# Reading the interface of a minibinder, edit by edit

The target was a phosphoglycerate mutase-like protein from the fungal group Dothideomycetidae. Its binding site spanned helices and loops, mixing acidic side chains with histidines and hydrophobic patches.

Target sequence: MPPILHLVRHAEGWHNIADHGEDIHDPFLTPHGEEQCKLLRESFSYHDDIELLLASPMKRTIQTCRLSFKQVVDRGQRILLMPLAQEASSTQMDTGSTVEQIKEAFGDLVDTHRAAEVHPHWMKNVGRFGPDAEAQIGRAKELRQFIMGRPETHIVLVSHGAFAHAITGNFTKDGKETTRMWENAECRTYTFDESSGDEAKIIETEDSKGRRPSLSLKD

Starting binder, 67 residues: LTQEEKTAIELTKQVYKGMKRAKRNGLDTSKETIQEHVRWFAPGVSLPLTNERVKEIAKEIYDRVNA

Modelled complex:
């Protein structure tokens, strides 16, 4: 059976509230973002079931993972960094840090071997890590395939608001997002559609849909 | 003013704004917490700070938040 996937958008970062926040390189969480992580940690029902922690290699996604899933980290799980899960722009706020800078900030908490394998392309937002819709759809599919092939029963992935649309198959070749935006620190839970073959499609659970209020459908 | 001085003023302003909101919401705004956020913010704006300078900026913010 493929894993159950808990997909989380990072909590509030300094770029969200600072003047010219897009010019801040790889920003950290605000105090409000840290509180959002505490609230997610307190409401999340599956801490004992999580067997793998994945995060985009951005500082804010690593912090969100560490703070929101503290119980999982405290029992010895490291956070495997996944460049495939990075955000979808070439601005400073969405430009990654080096493996050395990440290790300096987070030490043994993070497993950087996958980020090291694709350096520096993932940090420069080029090629398959580029901001264009085709690149996003391609690496989102590759990320879903990686997760679907995992032996773990429950997996957490911390990623970004825009890229979450591509991960979930709610993003067109024309760049249109076809589902509602994640709130900061919002978790949505998915199962894999095994009949989808190589697409590794995911389907949001009914319990996950029930965690948020109804909104108008987008076109 | 030098570019570093301008950047430090802007950093101080932005962290002060976030800490003022944090205080209104009952969150931790201790000197230590403010130092941590100044220390994490500075690399993102290419501002090299000594530990002493971090403490100076954090004290200014702390005093303003708690004035």
């Amino acid at each position: 059976m493929p894993p159950i996937l808990h997909l989380v958008r990072h909590a509030e970062g300094w770029h969200n509230i600072a003047d010219h926040g897009e010019d801040i390189h790889d920003p950290f969480l605000t105090p409000h973002g840290e509180e959002q992580c505490k609230l997610l940690r307190e409401s999340f029902s599956y801490h004992d079931d999580i067997e793998l922690l994945l995060a985009s290699p951005m500082k804010r996604t690593i912090q969100t993972c560490r703070l929101s899933f503290k119980q999982v980290v405290d029992r010895g799980q490291r956070i495997l960094l996944m460049p495939l899960a990075q955000e979808a722009s070439s601005t400073q706020m969405d430009t990654g840090s080096t493996v050395e800078q990440i290790k300096e900030a987070f030490g043994d908490l993070v497993d950087t071997h996958r980020a090291a394998e694709v350096h520096p392309h993932w940090m420069k937002n080029v090629g398959r890590f580029g901001p264009d819709a085709e690149a996003q759809i391609g690496r989102a599919k590759e990320l879903r395939q990686f997760i679907m092939g995992r032996p773990e029963t429950h997996i957490v992935l911390v990623s970004h608001g825009a890229f979450a649309h591509a991960i979930t198959g709610n993003f067109t070749k024309d760049g249109k997002e076809t589902t509602r935006m994640w709130e900061n620190a919002e978790c949505r839970t998915y199962t894999f559609d095994e009949s989808s073959g190589d697409e590794a499609k995911i389907i949001e659970t009914e319990d996950s849909k029930g965690r948020r209020p109804s909104l108008s459908l987008k076109d | 003013l030098t570019q570093e001085e301008k950047t430090a003023i802007e950093l101080t302003k932005q962290v002060y704004k976030g800490m003022k909101r944090a205080k209104r919401n009952g969150l931790d705004t201790s000197k230590e917490t403010i130092q941590e956020h100044v220390r994490w913010f500075a690399p993102g704006v290419s501002l090299p700070l000594t530990n002493e300078r971090v403490k100076e900026i954090a004290k200014e913010i702390y005093d303003r938040v708690n004035a």

The binder met this site mainly through two helices. Each step edited the parent sequence, meaning the best design up to that point. All structures and binding outcomes here were computed, and none was checked by experiment.

## 1. Arg21→Val

The predicted effect of Arg21→Val on binding was strongly detrimental. On the binder's first helix, Arg21 had formed a salt bridge with target Glu12 and rested against target His32. Short, uncharged valine cannot form that bridge, which may explain why no reliable pose emerged. The parent sequence stayed.

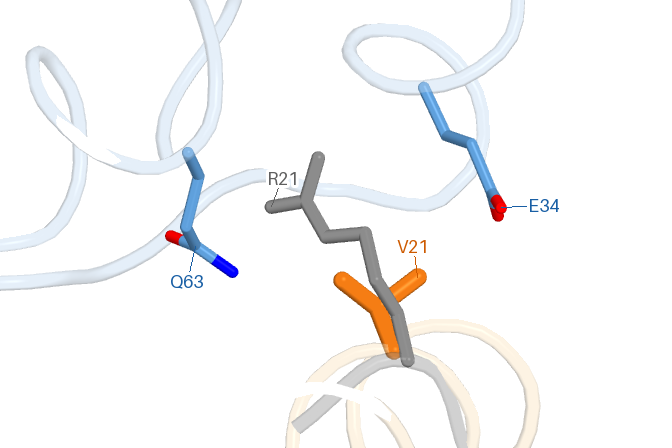
Arg21→Val near target Glu34 and Gln63, with the old binder laid onto the new pose (old side chain gray, new orange, target residues blue). Only one of the repeated predictions is pictured each time, with dashes for its possible hydrogen bonds; the description keeps to bonds found in a majority of the models.

## 2. Met19→Arg/Phe41→Ala

Met19→Arg/Phe41→Ala made predicted binding much weaker and was discarded. Met19 had touched target Pro31, while Phe41, on the second helix, had covered target Trp14 and Ile24. The variant had no convincing placement, plausibly through lost hydrophobic packing, though neither edit could be blamed individually.

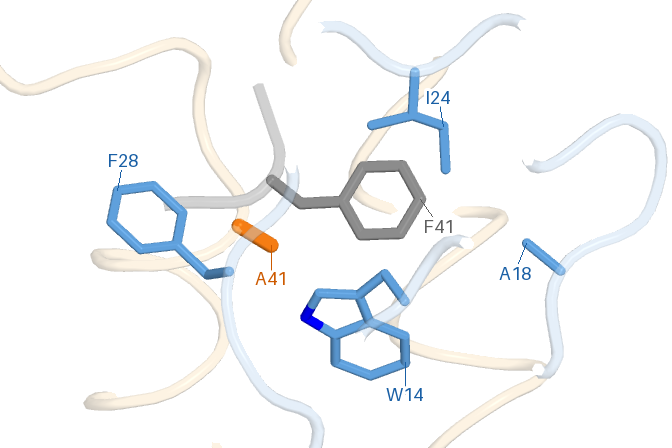
Phe41→Ala with target Trp14, Ala18, Ile24 and Phe28.

## 3. Gly44→Asp

Once Gly44→Asp was introduced, the modelled interaction weakened sharply. Gly44, on the second helix, had shared a backbone-to-backbone hydrogen bond with target His25. Such a close approach may leave little room for a charged side chain. The pose became uncertain, and glycine stayed.

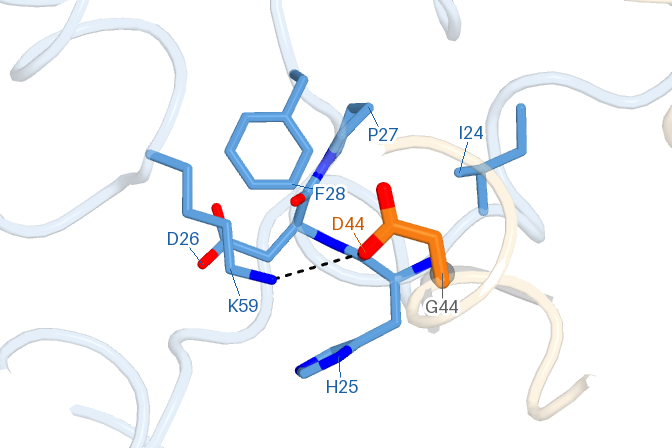
Gly44→Asp with target Ile24, His25, Asp26 and Phe28.

## 4. Glu10→Tyr/Arg21→Lys

The predicted binding outlook for Glu10→Tyr/Arg21→Lys was strongly positive. Glu10, on the first helix, had lacked a steady partner, whereas Tyr10 lay against target Asp19 and hydrogen-bonded to its backbone. Lys21 preserved the salt bridge to target Glu12, without arginine's packing on target His32. Removing a negative charge near an aspartate may also have helped, but the edits' contributions could not be separated. Both entered the parent sequence.

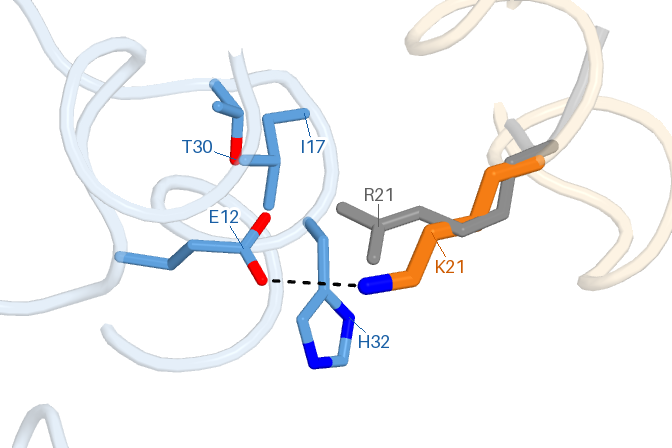
Arg21→Lys with target Glu12, Ile17, Thr30 and His32.

## 5. Gly44→Pro

For the Gly44→Pro variant, computed affinity declined steeply. Proline touched target His25 but lost the backbone hydrogen bond to it. Its ring removes the amide hydrogen and restricts the backbone, either of which could be responsible. The edit was dropped.

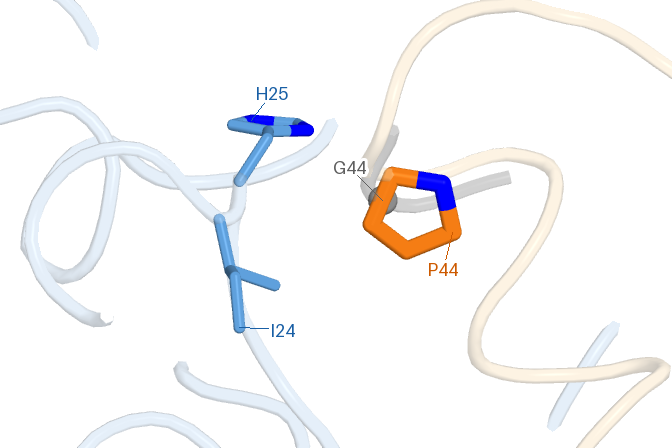
Gly44→Pro beside target Ile24 and His25.

## 6. Gly44→Phe

The effect of Gly44→Phe on modelled binding was severely detrimental, so glycine remained. No dependable pose was found. The rigid aromatic ring perhaps obstructed the backbone's approach to target His25.

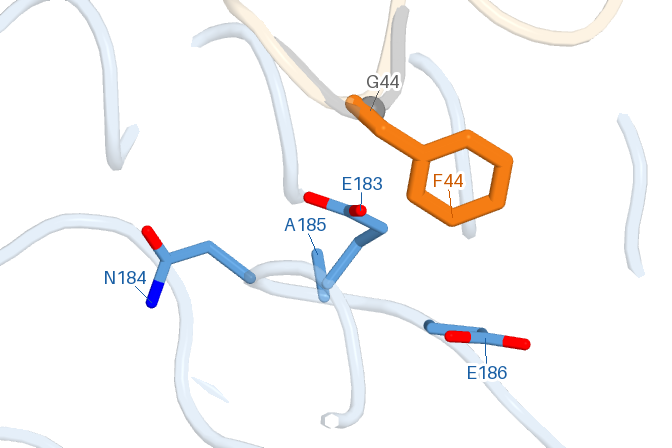
Gly44→Phe near target Glu183 through Glu186, with the old binder laid onto the new pose.

## 7. Ala22→Leu

Ala22→Leu made expected binding far weaker and was rejected. Ala22, on the first helix, had sat against target Pro31, and with leucine the binder could not be placed reliably. A space suited to a methyl group was probably too tight for it.

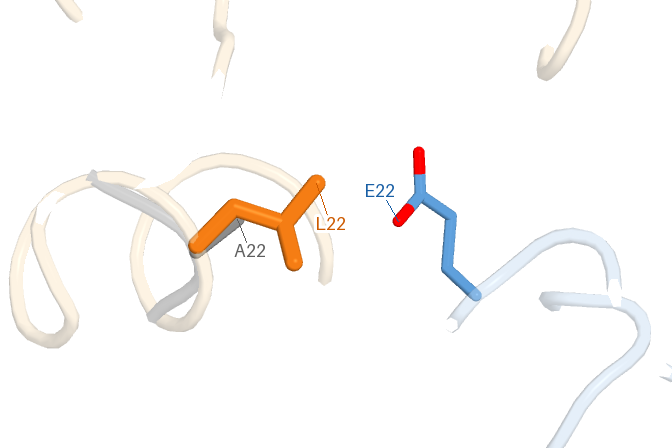
Ala22→Leu near target Glu22, with the old binder overlaid on the new pose.

## 8. Gln14→Asn

With Gln14→Asn in place, the predicted interaction weakened. On the first helix, the shorter amide still reached target Ala18 and the backbone of target Asp19, but lost glutamine's packing and additional hydrogen bond with that aspartate. Contacts gained elsewhere, with target Trp14, Ile17 and Ile24, apparently did not compensate. Glutamine stayed.

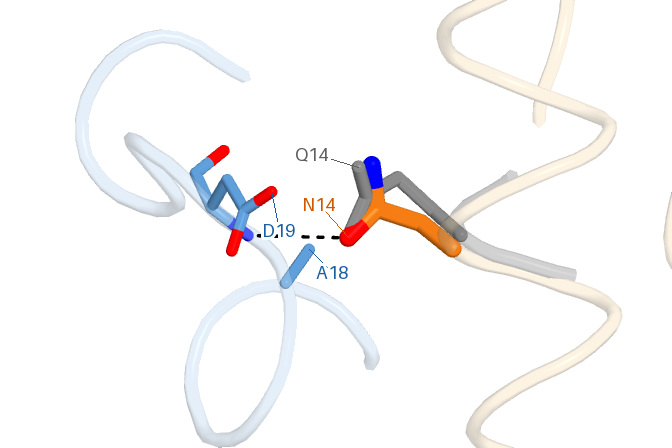
Gln14→Asn with target Ala18 and Asp19.

## 9. Met19→Thr

The computed binding outlook for Met19→Thr was strongly negative. Threonine lost methionine's steady contact with target Pro31, and binder His37 lost its hold on target Trp14 and Thr30. This suggested that the long, flexible methionine helped seat both helices. The parent sequence was unchanged.

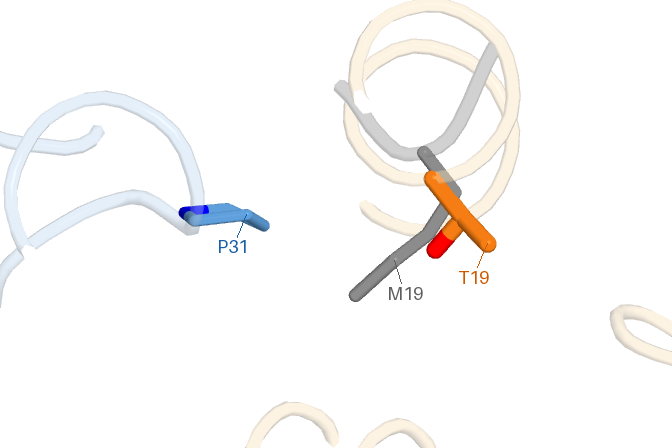
Met19→Thr with target Pro31.

## 10. Val45→Tyr

For the Val45→Tyr variant, predicted affinity fell sharply, and valine was retained. Val45, on the second helix, had only grazed target Ile24, whereas tyrosine packed against it. The contacts did not explain the decline.

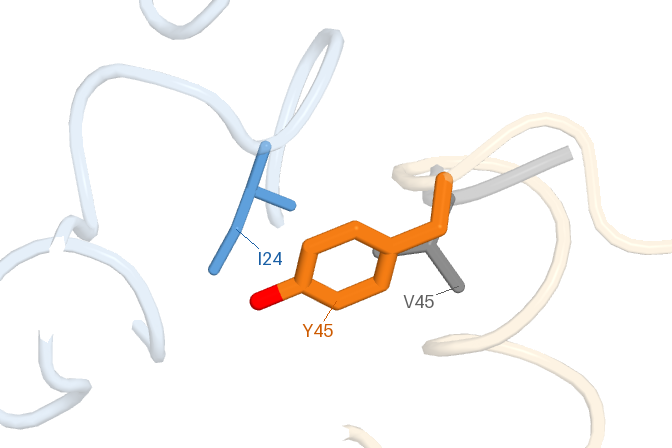
Val45→Tyr beside target Ile24.

## 11. Asn25→Leu

The predicted effect of Asn25→Leu on binding was favorable. Asn25, late in the first helix, had made no lasting target contact, but leucine settled against target His32, probably offering its ring a better nonpolar surface. Binder Lys21 gained a hydrogen bond to that histidine and binder Lys17 one to the backbone of target Ile17, although binder Trp40 left target Ala105. Leu25 joined the parent sequence.

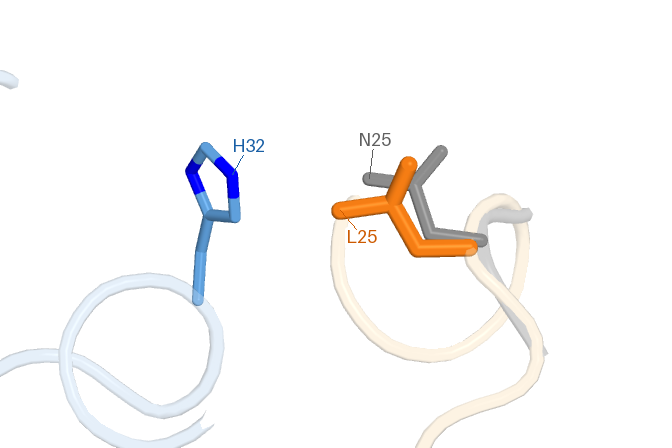
Asn25→Leu with target His32.

## 12. Gln14→Phe/Lys21→Gln

Gln14→Phe/Lys21→Gln made modelled binding much weaker and was set aside. Phenylalanine cannot supply Gln14's hydrogen bonds to target Asp19, and neutral glutamine cannot replace Lys21's salt bridge to target Glu12. Either loss might account for the lack of a trustworthy pose.

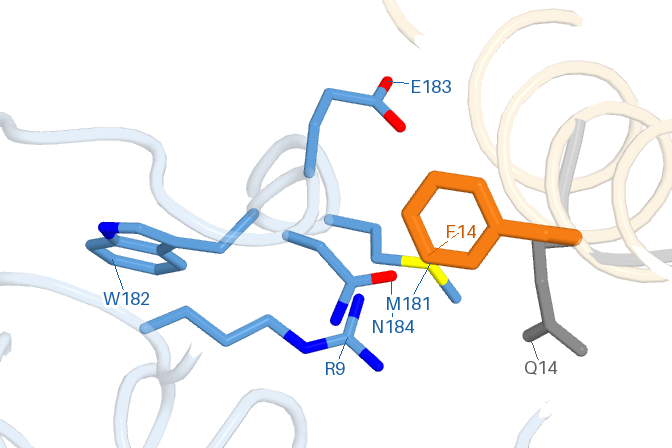
Gln14→Phe near target Arg9 and Met181 through Asn184, with the old binder laid onto the new pose.

## 13. Val15→Trp/His37→Leu

Once Val15→Trp/His37→Leu was introduced, the computed interaction weakened greatly. Val15 had touched target Trp14. His37, on the second helix, had nestled against target Trp14, Thr30 and Pro31 while hydrogen-bonding to target Glu34. Added bulk, the lost polar ring or both could have left the pose unresolved. Neither edit was kept.

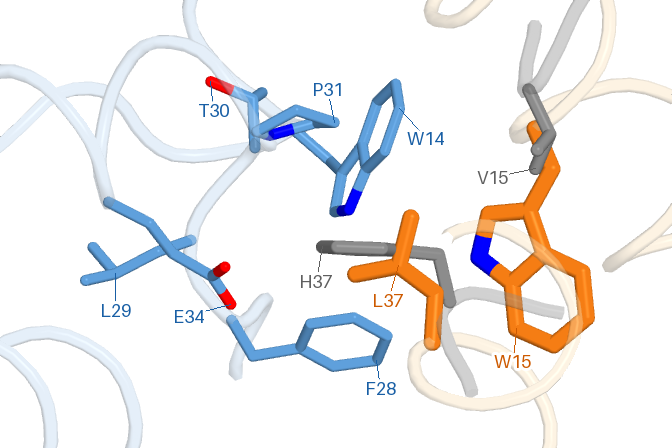
Val15→Trp/His37→Leu with target Trp14, Phe28, Thr30, Pro31 and Glu34.

## 14. Glu36→Lys

The predicted binding outlook for Glu36→Lys was positive. Glu36, on the second helix, had no stable partner on the target, while lysine formed a salt bridge with target Glu34. Binder Trp40 also came to rest against that glutamate. Reversing the charge likely suited this acidic patch, and Lys36 was carried forward.

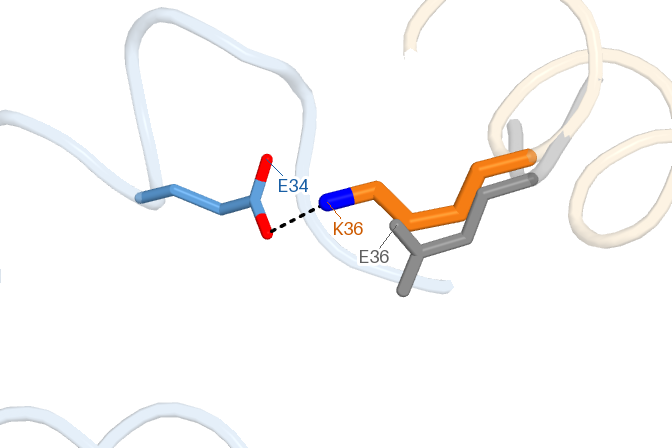
Glu36→Lys with target Glu34.

## 15. Gln14→Asn

For Gln14→Asn on this newer parent sequence, computed affinity held roughly steady. As in step 8, asparagine kept its contacts with target Ala18 and the backbone of target Asp19 but gave up the rest. Binder Leu25 and Lys36 may have cushioned the loss, though the local contacts did not explain the difference. Glutamine was retained.

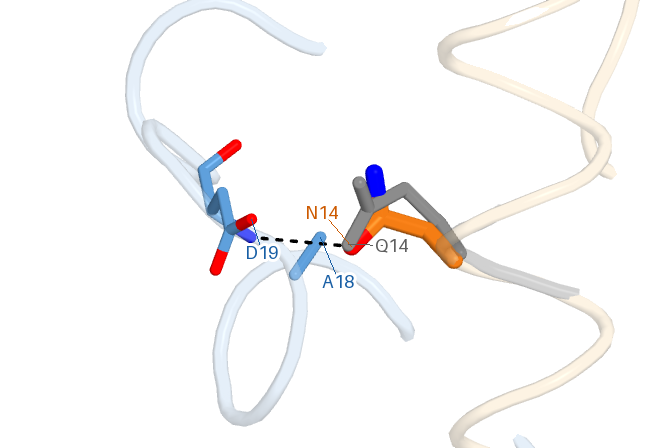
Gln14→Asn beside target Ala18 and Asp19.

## 16. His37→Phe/Gly44→Leu

The effect of His37→Phe/Gly44→Leu on predicted binding was detrimental. Phe37 kept histidine's packing and added target Phe28, but lost the hydrogen bond to target Glu34. Leu44 touched target Ile24 and Phe28 while preserving the backbone bond to target His25, so that bond did not strictly require glycine. Binder Trp40 lost contact with target Glu34 and Gln63. The losses apparently outweighed the new packing, with neither edit's share clear, and both were dropped.

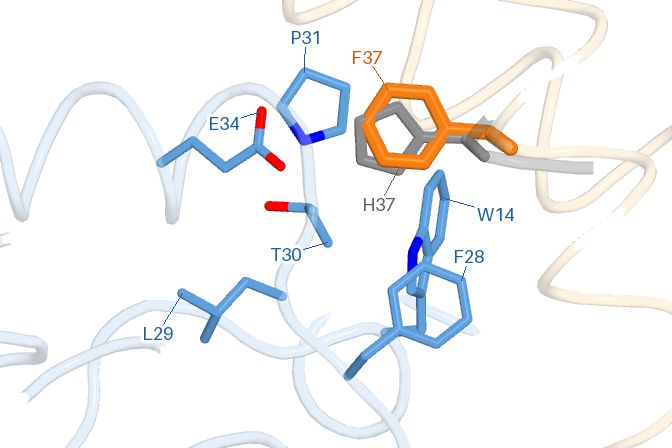
His37→Phe with target Trp14, Phe28, Thr30, Pro31 and Glu34.

## 17. Val45→Leu

Val45→Leu made expected binding little different. Like valine, leucine merely brushed target Ile24, so its extra carbon seemed to add nothing. The parent sequence stood.

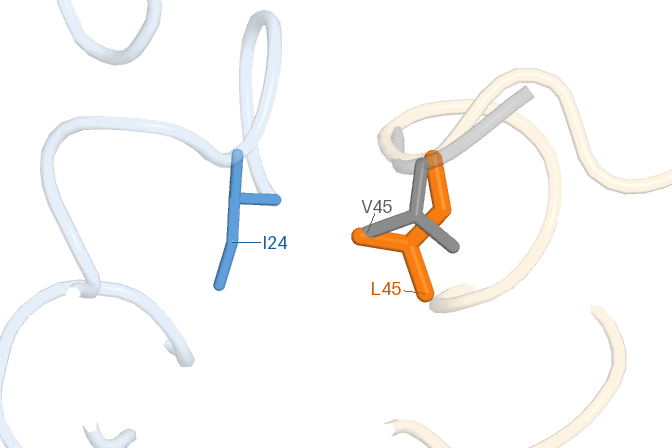
Val45→Leu beside target Ile24.

## What the target wants

The best design carried Glu10→Tyr/Arg21→Lys/Asn25→Leu/Glu36→Lys. It had a confidently modelled interface and was predicted to bind far better than the start.

Final sequence: LTQEEKTAIYLTKQVYKGMKKAKRLGLDTSKETIQKHVRWFAPGVSLPLTNERVKEIAKEIYDRVNA

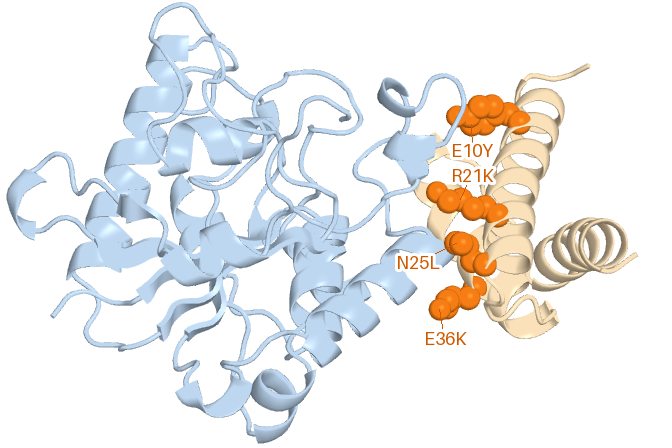
The final complex, with the target pale blue, the binder pale orange and side chains differing from the start as orange spheres.

The predictions favored positive charges facing the target's acids: binder Lys21 at Glu12, Lys36 at Glu34, and the unedited Lys13 and Lys17 at Asp19. That target aspartate also took hydrogen bonds from binder Tyr10 and an amide at position 14, where glutamine was the safer choice.

For packing, they favored binder Leu25 against target His32, and a long Met19 and small Ala22 against target Pro31. Binder Val15, His37 and Phe41 surrounded target Trp14, while binder Trp40 met target Phe28, although none of these four was edited alone. Glycine remained the preferred residue at binder position 44, pairing with the backbone of target His25.

The predictions argued against removing the charge at binder position 21, enlarging 22, shortening 19, or placing tyrosine at 45. Extra hydrophobic contact alone was no guarantee of better predicted binding.